# Side-chain changes in a nanobody against a bacterial FeS cluster biogenesis protein

The target is a bacterial FeS cluster biogenesis domain-containing protein.

Target sequence: MSIEEVEKQIQVINTYLSKCLWMDFEFIRMDGGDIVIAGRIDTSYDEFAINIEFGTPFYISSLLSWHLDDSKLFIKLIVGEEKQKIDDEYQIEKGNYIFTINAEGFGTAPIVIASKNIKVEIVNQNPF

Starting nanobody: EVQLVESGGGVVQPGRSLRLSCAASGFTFTDHTMHWVRQAPGKGLEWIGNIYLSGYTNYNPSLKSLVTISRDDSTNTLYLQMNSLRAEDTAIYYCAREDFSLLSFDLLEMLGSWGKGTLVTVSS

All structures and binding outcomes described here are computational predictions, and none has been measured.

## 1. Leu53→Tyr

Leu53→Tyr, in the binder's CDR2 loop, is predicted to destabilize the complex severely. Leucine rests against target Val79, and its backbone hydrogen-bonds to target Glu7. With tyrosine, no reliable binding arrangement emerges, perhaps because the ring does not fit. The starting design remains the parent sequence.

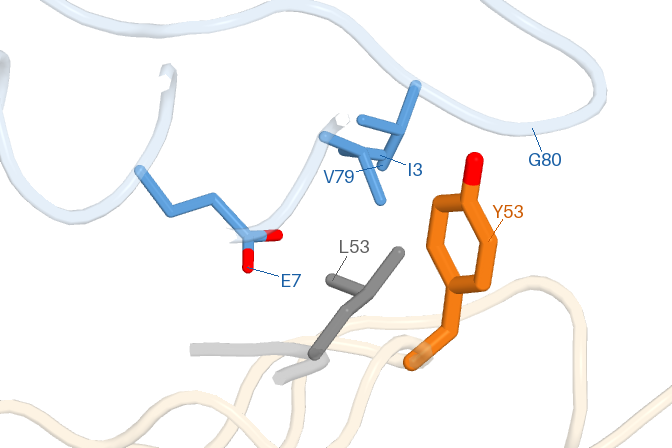
Leu53→Tyr, with the old side chain gray, the new one orange, and target Ile3, Glu7, Val79 and Gly80 blue. The close-ups each come from a single predicted structure, whose polar contacts are dashed; the text follows the consensus of the predictions, so the two can differ.

## 2. Phe105→Asp

Predicted binding is far weaker with Phe105→Asp in CDR3, so the change is dropped. The phenyl ring lies among target residues including Leu73, Phe74, Lys76 and Ile101. The aspartate variant cannot be placed with confidence, plausibly because burying a charge in this largely nonpolar patch is costly.

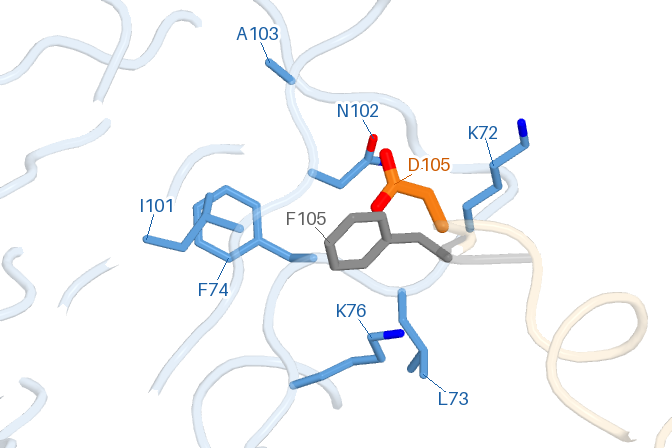
Phe105→Asp laid onto the parent's pose, near target Leu73, Phe74, Lys76 and Ile101.

## 3. Leu53→Asn

Leu53→Asn is predicted to be strongly deleterious and is discarded. Asparagine offers a polar amide where leucine meets target Val79, and the binder's position becomes uncertain. Together with the tyrosine result, this suggests that the site needs both moderate size and nonpolar character.

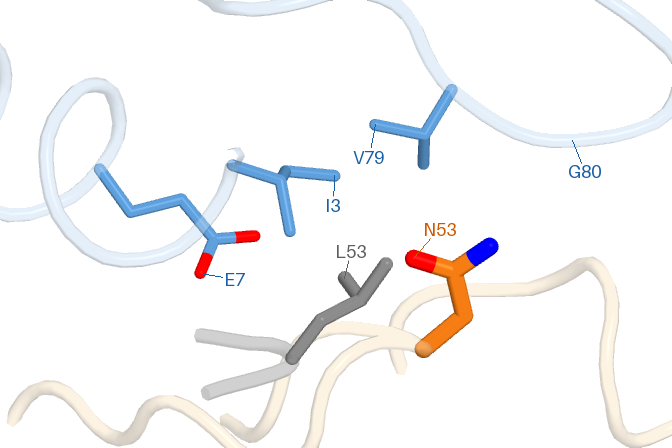
Leu53→Asn beside target Ile3, Glu7, Val79 and Gly80.

## 4. Leu107→Tyr

The modelled interface improves with Leu107→Tyr in CDR3. Both side chains lean on target Leu73, so the partner is unchanged, but the broad aromatic ring may cover it more fully. Tyr107 joins the parent sequence.

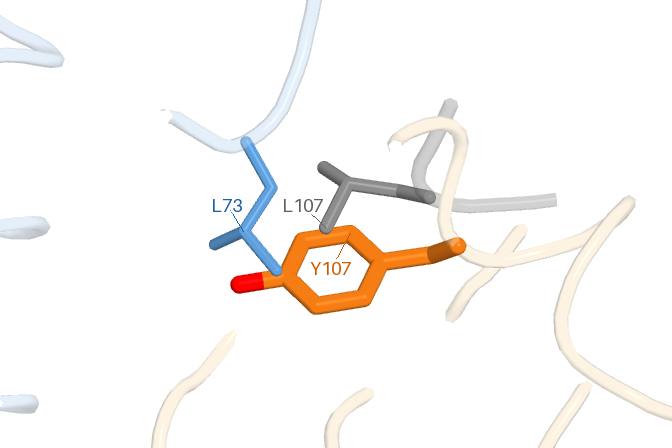
Leu107→Tyr next to target Leu73.

## 5. Asp31→Val

In CDR1, Asp31→Val is predicted to weaken binding greatly, and aspartate stays. Asp31 shares a backbone-to-backbone hydrogen bond with target Gly80, whereas the variant has no dependable placement. Valine has the same backbone groups, but branching so close to the main chain may disfavor the loop shape that presents them.

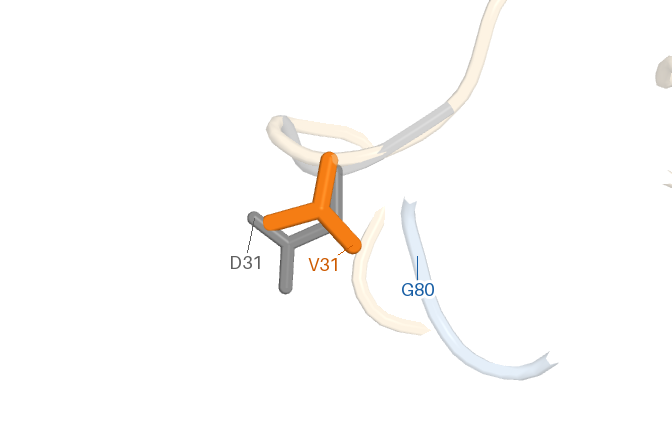
Asp31→Val laid onto the parent's pose, with target Gly80.

## 6. Phe105→Ile

With Phe105→Ile, the modelled interface deteriorates sharply. Isoleucine retains only target Asn102 from the ring's partners and loses the backbone bond to target Leu73. Binder Ser101 and Ser104 also release target Lys76, while binder Trp47 and Asn58 now meet that leucine, suggesting a shifted pose. Hydrophobicity alone seems insufficient, and Phe105 is kept.

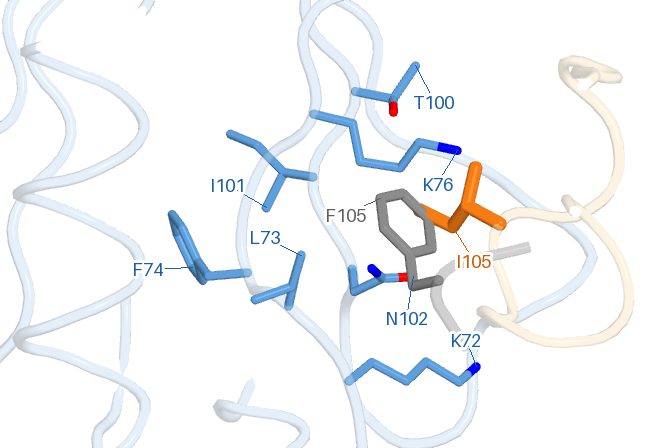
Phe105→Ile with target Leu73, Phe74, Lys76 and Asn102.

## 7. Ser54→Gln

Ser54→Gln in CDR2 is predicted to destabilize the complex substantially and is rejected. Glutamine reaches target Ile3 and preserves the backbone bond to target Glu7, but serine's side-chain hydrogen bond to that glutamate disappears. A short hydroxyl probably suits this spacing, and a new bond from binder Tyr52 to target Asn14 does not compensate.

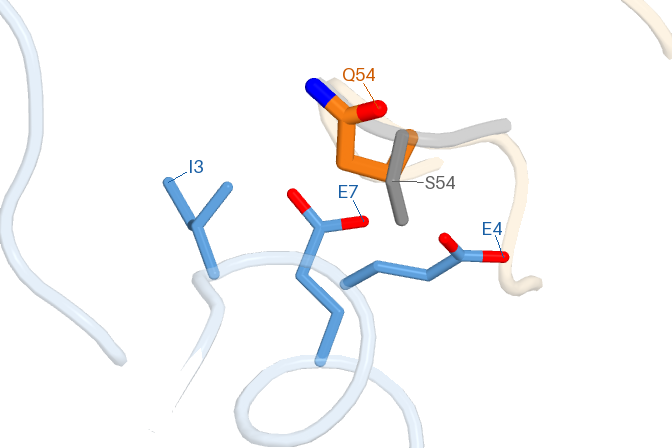
Ser54→Gln beside target Ile3, Glu4 and Glu7.

## 8. Phe100→Ser

Phe100→Ser in CDR3 is predicted to strengthen binding. Phenylalanine touches target Ile78, Glu82 and Ile86; serine keeps the Ile78 contact and hydrogen-bonds to the backbone of target Val79. Binder His32 also settles against target Gly80.

These gains may outweigh the costs, which include a lost bond from binder Ser101 to target Lys76 and the approach of binder Asp99 to the like-charged target Glu82. Ser100 is carried forward alongside Tyr107.

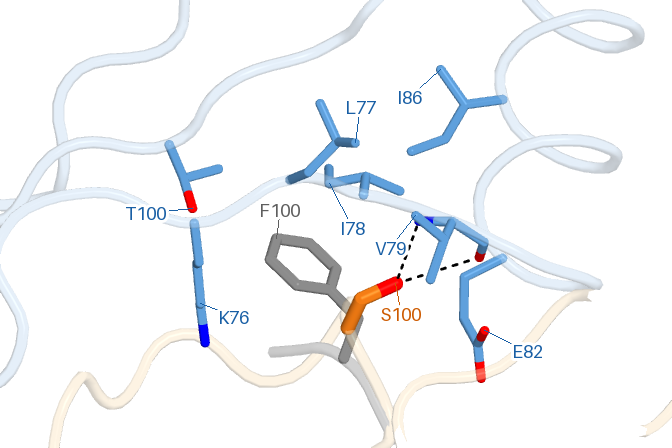
Phe100→Ser with target Ile78, Val79, Glu82 and Ile86.

## 9. Tyr52→Arg

Predicted binding becomes much weaker with Tyr52→Arg in CDR2. Tyrosine lies along a target helix at Glu7, Ile10 and Gln11. Arginine could in principle pair with the glutamate, yet no convincing arrangement results, so the ring's surface may matter more than charge. Tyr52 stays.

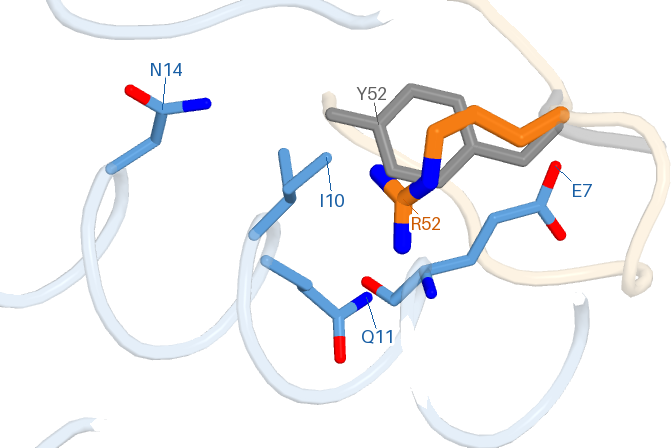
Tyr52→Arg laid onto the parent's pose, near target Glu7, Ile10, Gln11 and Asn14.

## 10. Phe105→His

Phe105→His is predicted to be highly deleterious and is not retained. Histidine leaves the patch around target Phe74 and Ile101 for target Ser71 and Lys72, bonding to the latter's backbone. The binder's CDR1 also loses hold of target Gly80. A smaller, more polar ring apparently cannot anchor the loop as phenylalanine does.

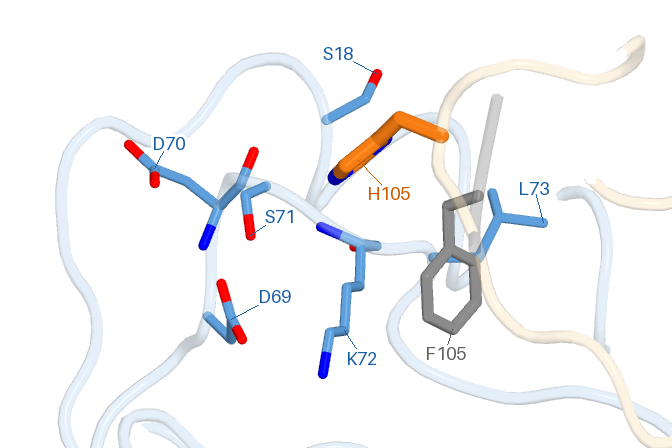
Phe105→His with the old binder laid onto the new pose, near target Ser71, Lys72 and Leu73.

## 11. Leu102→Ala

The modelled interface deteriorates with Leu102→Ala in CDR3, leaving the parent sequence unchanged. Leucine's backbone hydrogen-bonds to target Lys76, which alanine only grazes, and CDR1 contacts with target Gly80 vanish. The larger side chain may help indirectly by holding the loop in position.

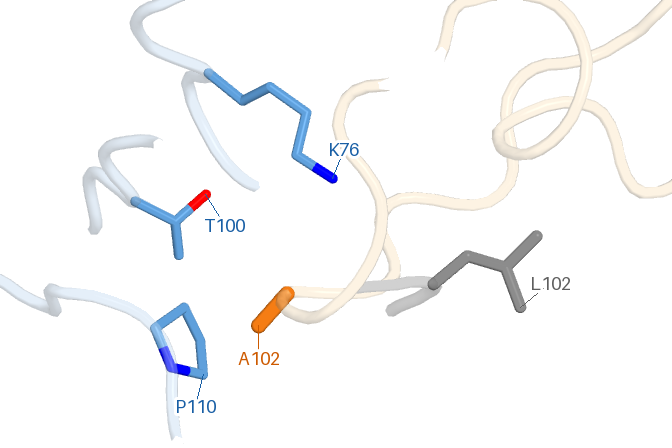
Leu102→Ala with the old binder laid onto the new pose, near target Lys76, Thr100 and Pro110.

## 12. Tyr56→Ile

Tyr56→Ile in CDR2 is predicted to stabilize the complex. Isoleucine gives up target Glu4 but stays against Glu7, Lys8 and Gln11 on the same helix. Binder Leu53 now reaches target Ile3, and binder Asn58 bonds to target Gln11, although binder Tyr52 loses target Ile10. A more compact side chain may let the loop seat better. Ile56 enters the parent sequence.

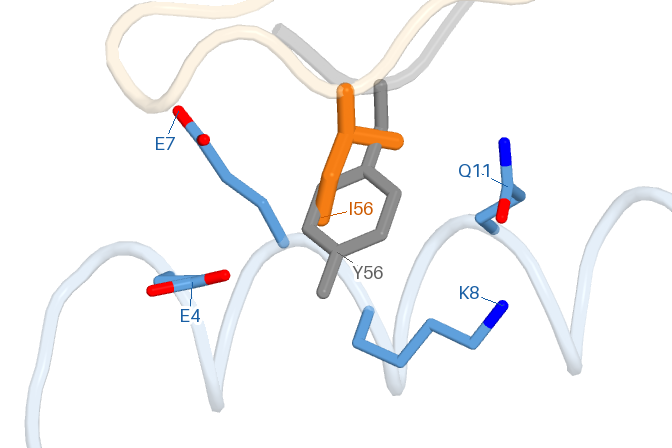
Tyr56→Ile beside target Glu4, Glu7, Lys8 and Gln11.

## 13. Asp31→Leu

Asp31→Leu is predicted to be neutral and is not adopted. The backbone bond to target Gly80 survives, though a salt bridge between binder Arg97 and target Glu81 is lost. Charge at position 31 thus appears dispensable. Valine's earlier result may reflect its shape, although it was tested in a different parent sequence.

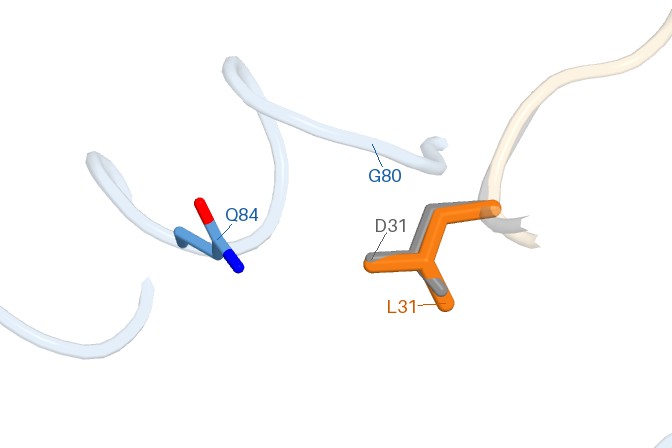
Asp31→Leu with target Gly80 and Gln84.

## 14. Gly112→Ala

Predicted binding is about the same after Gly112→Ala in CDR3, so glycine remains. Neither residue makes lasting contact with the target. Elsewhere, target Glu82 gains a salt bridge with binder Arg97 but also nears the negatively charged binder Asp99, effects that may offset each other.

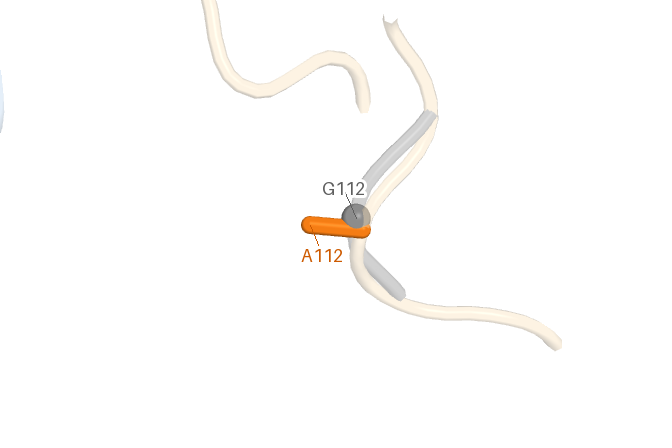
Gly112→Ala, with no target residue close enough to draw.

## 15. Ile56→Val

Ile56→Val leaves predicted binding essentially unchanged, and the parent sequence keeps isoleucine. Valine touches the same target residues, Glu7, Lys8 and Gln11. Binder Asn58 loses its bond to Gln11, while binder Tyr52 regains target Ile10. Either compact, branched side chain seems to suit this helix face.

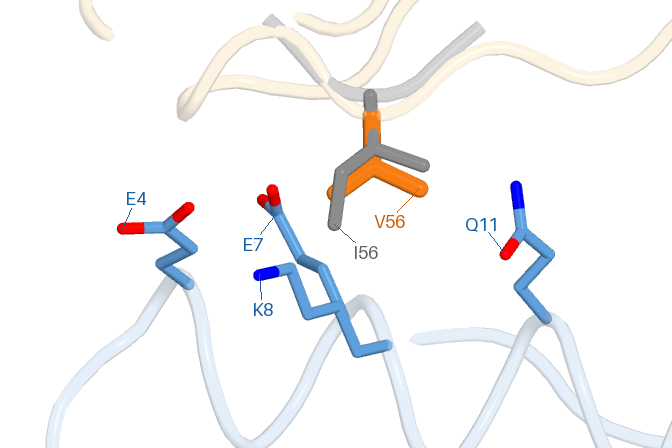
Ile56→Val beside target Glu4, Glu7, Lys8 and Gln11.

## 16. Tyr52→His

Tyr52→His is predicted to weaken binding drastically and is set aside. Histidine still meets target Glu7 and adds Ile3, but binder Leu53 loses its backbone bond to that glutamate, and binder Ile56 parts from target Gln11. Tyrosine may brace the surrounding loop in a way that neither histidine nor arginine reproduces.

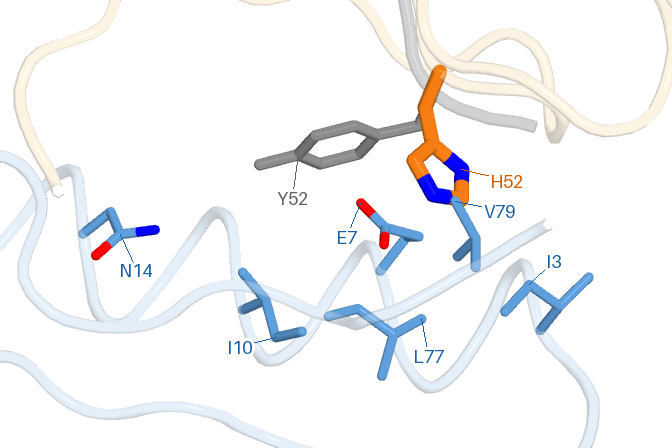
Tyr52→His with target Ile3, Glu7, Ile10 and Asn14.

## The resulting design

The best design carries Tyr56→Ile + Phe100→Ser + Leu107→Tyr, and its predicted binding is far stronger than that of the starting nanobody.

Final sequence: EVQLVESGGGVVQPGRSLRLSCAASGFTFTDHTMHWVRQAPGKGLEWIGNIYLSGITNYNPSLKSLVTISRDDSTNTLYLQMNSLRAEDTAIYYCAREDSSLLSFDYLEMLGSWGKGTLVTVSS

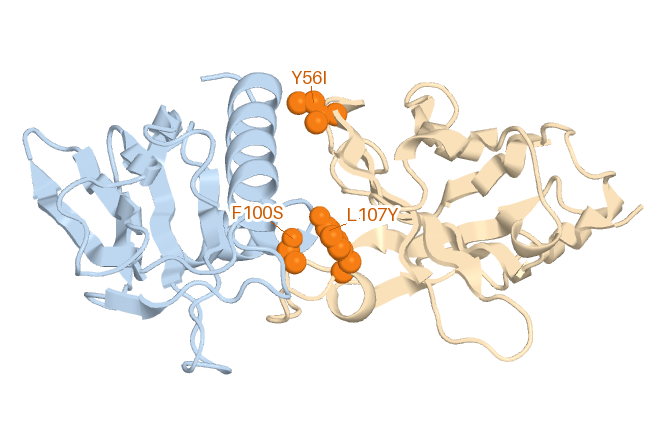
The final complex, with the target pale blue, the binder pale orange and the changed side chains as orange spheres.

## What this target wants from a binder

Around target Leu73, Phe74 and Ile101, the predictions favor phenylalanine at binder position 105, supported by tyrosine at 107 against Leu73. They also favor keeping binder Leu102, whose backbone joins that of Ser104 in bonding to target Lys76. At binder position 100, a small serine that bonds to the backbone of target Val79 is preferred over phenylalanine.

Along the target helix bearing Glu7 and Gln11, the favored binder residues are aromatic Tyr52, nonpolar Leu53, Ser54 with its short hydroxyl, and a compact isoleucine or valine at 56. Binder position 31 meets target Gly80 through its backbone and accepts aspartate or leucine, while position 112 tolerates glycine or alanine.

The predictions argue against aspartate, isoleucine or histidine at binder position 105, arginine or histidine at 52, tyrosine or asparagine at 53, glutamine at 54, valine at 31 and, less severely, alanine at 102. Overall, they favor side chains that fit the local surface while preserving the hydrogen bonds around them.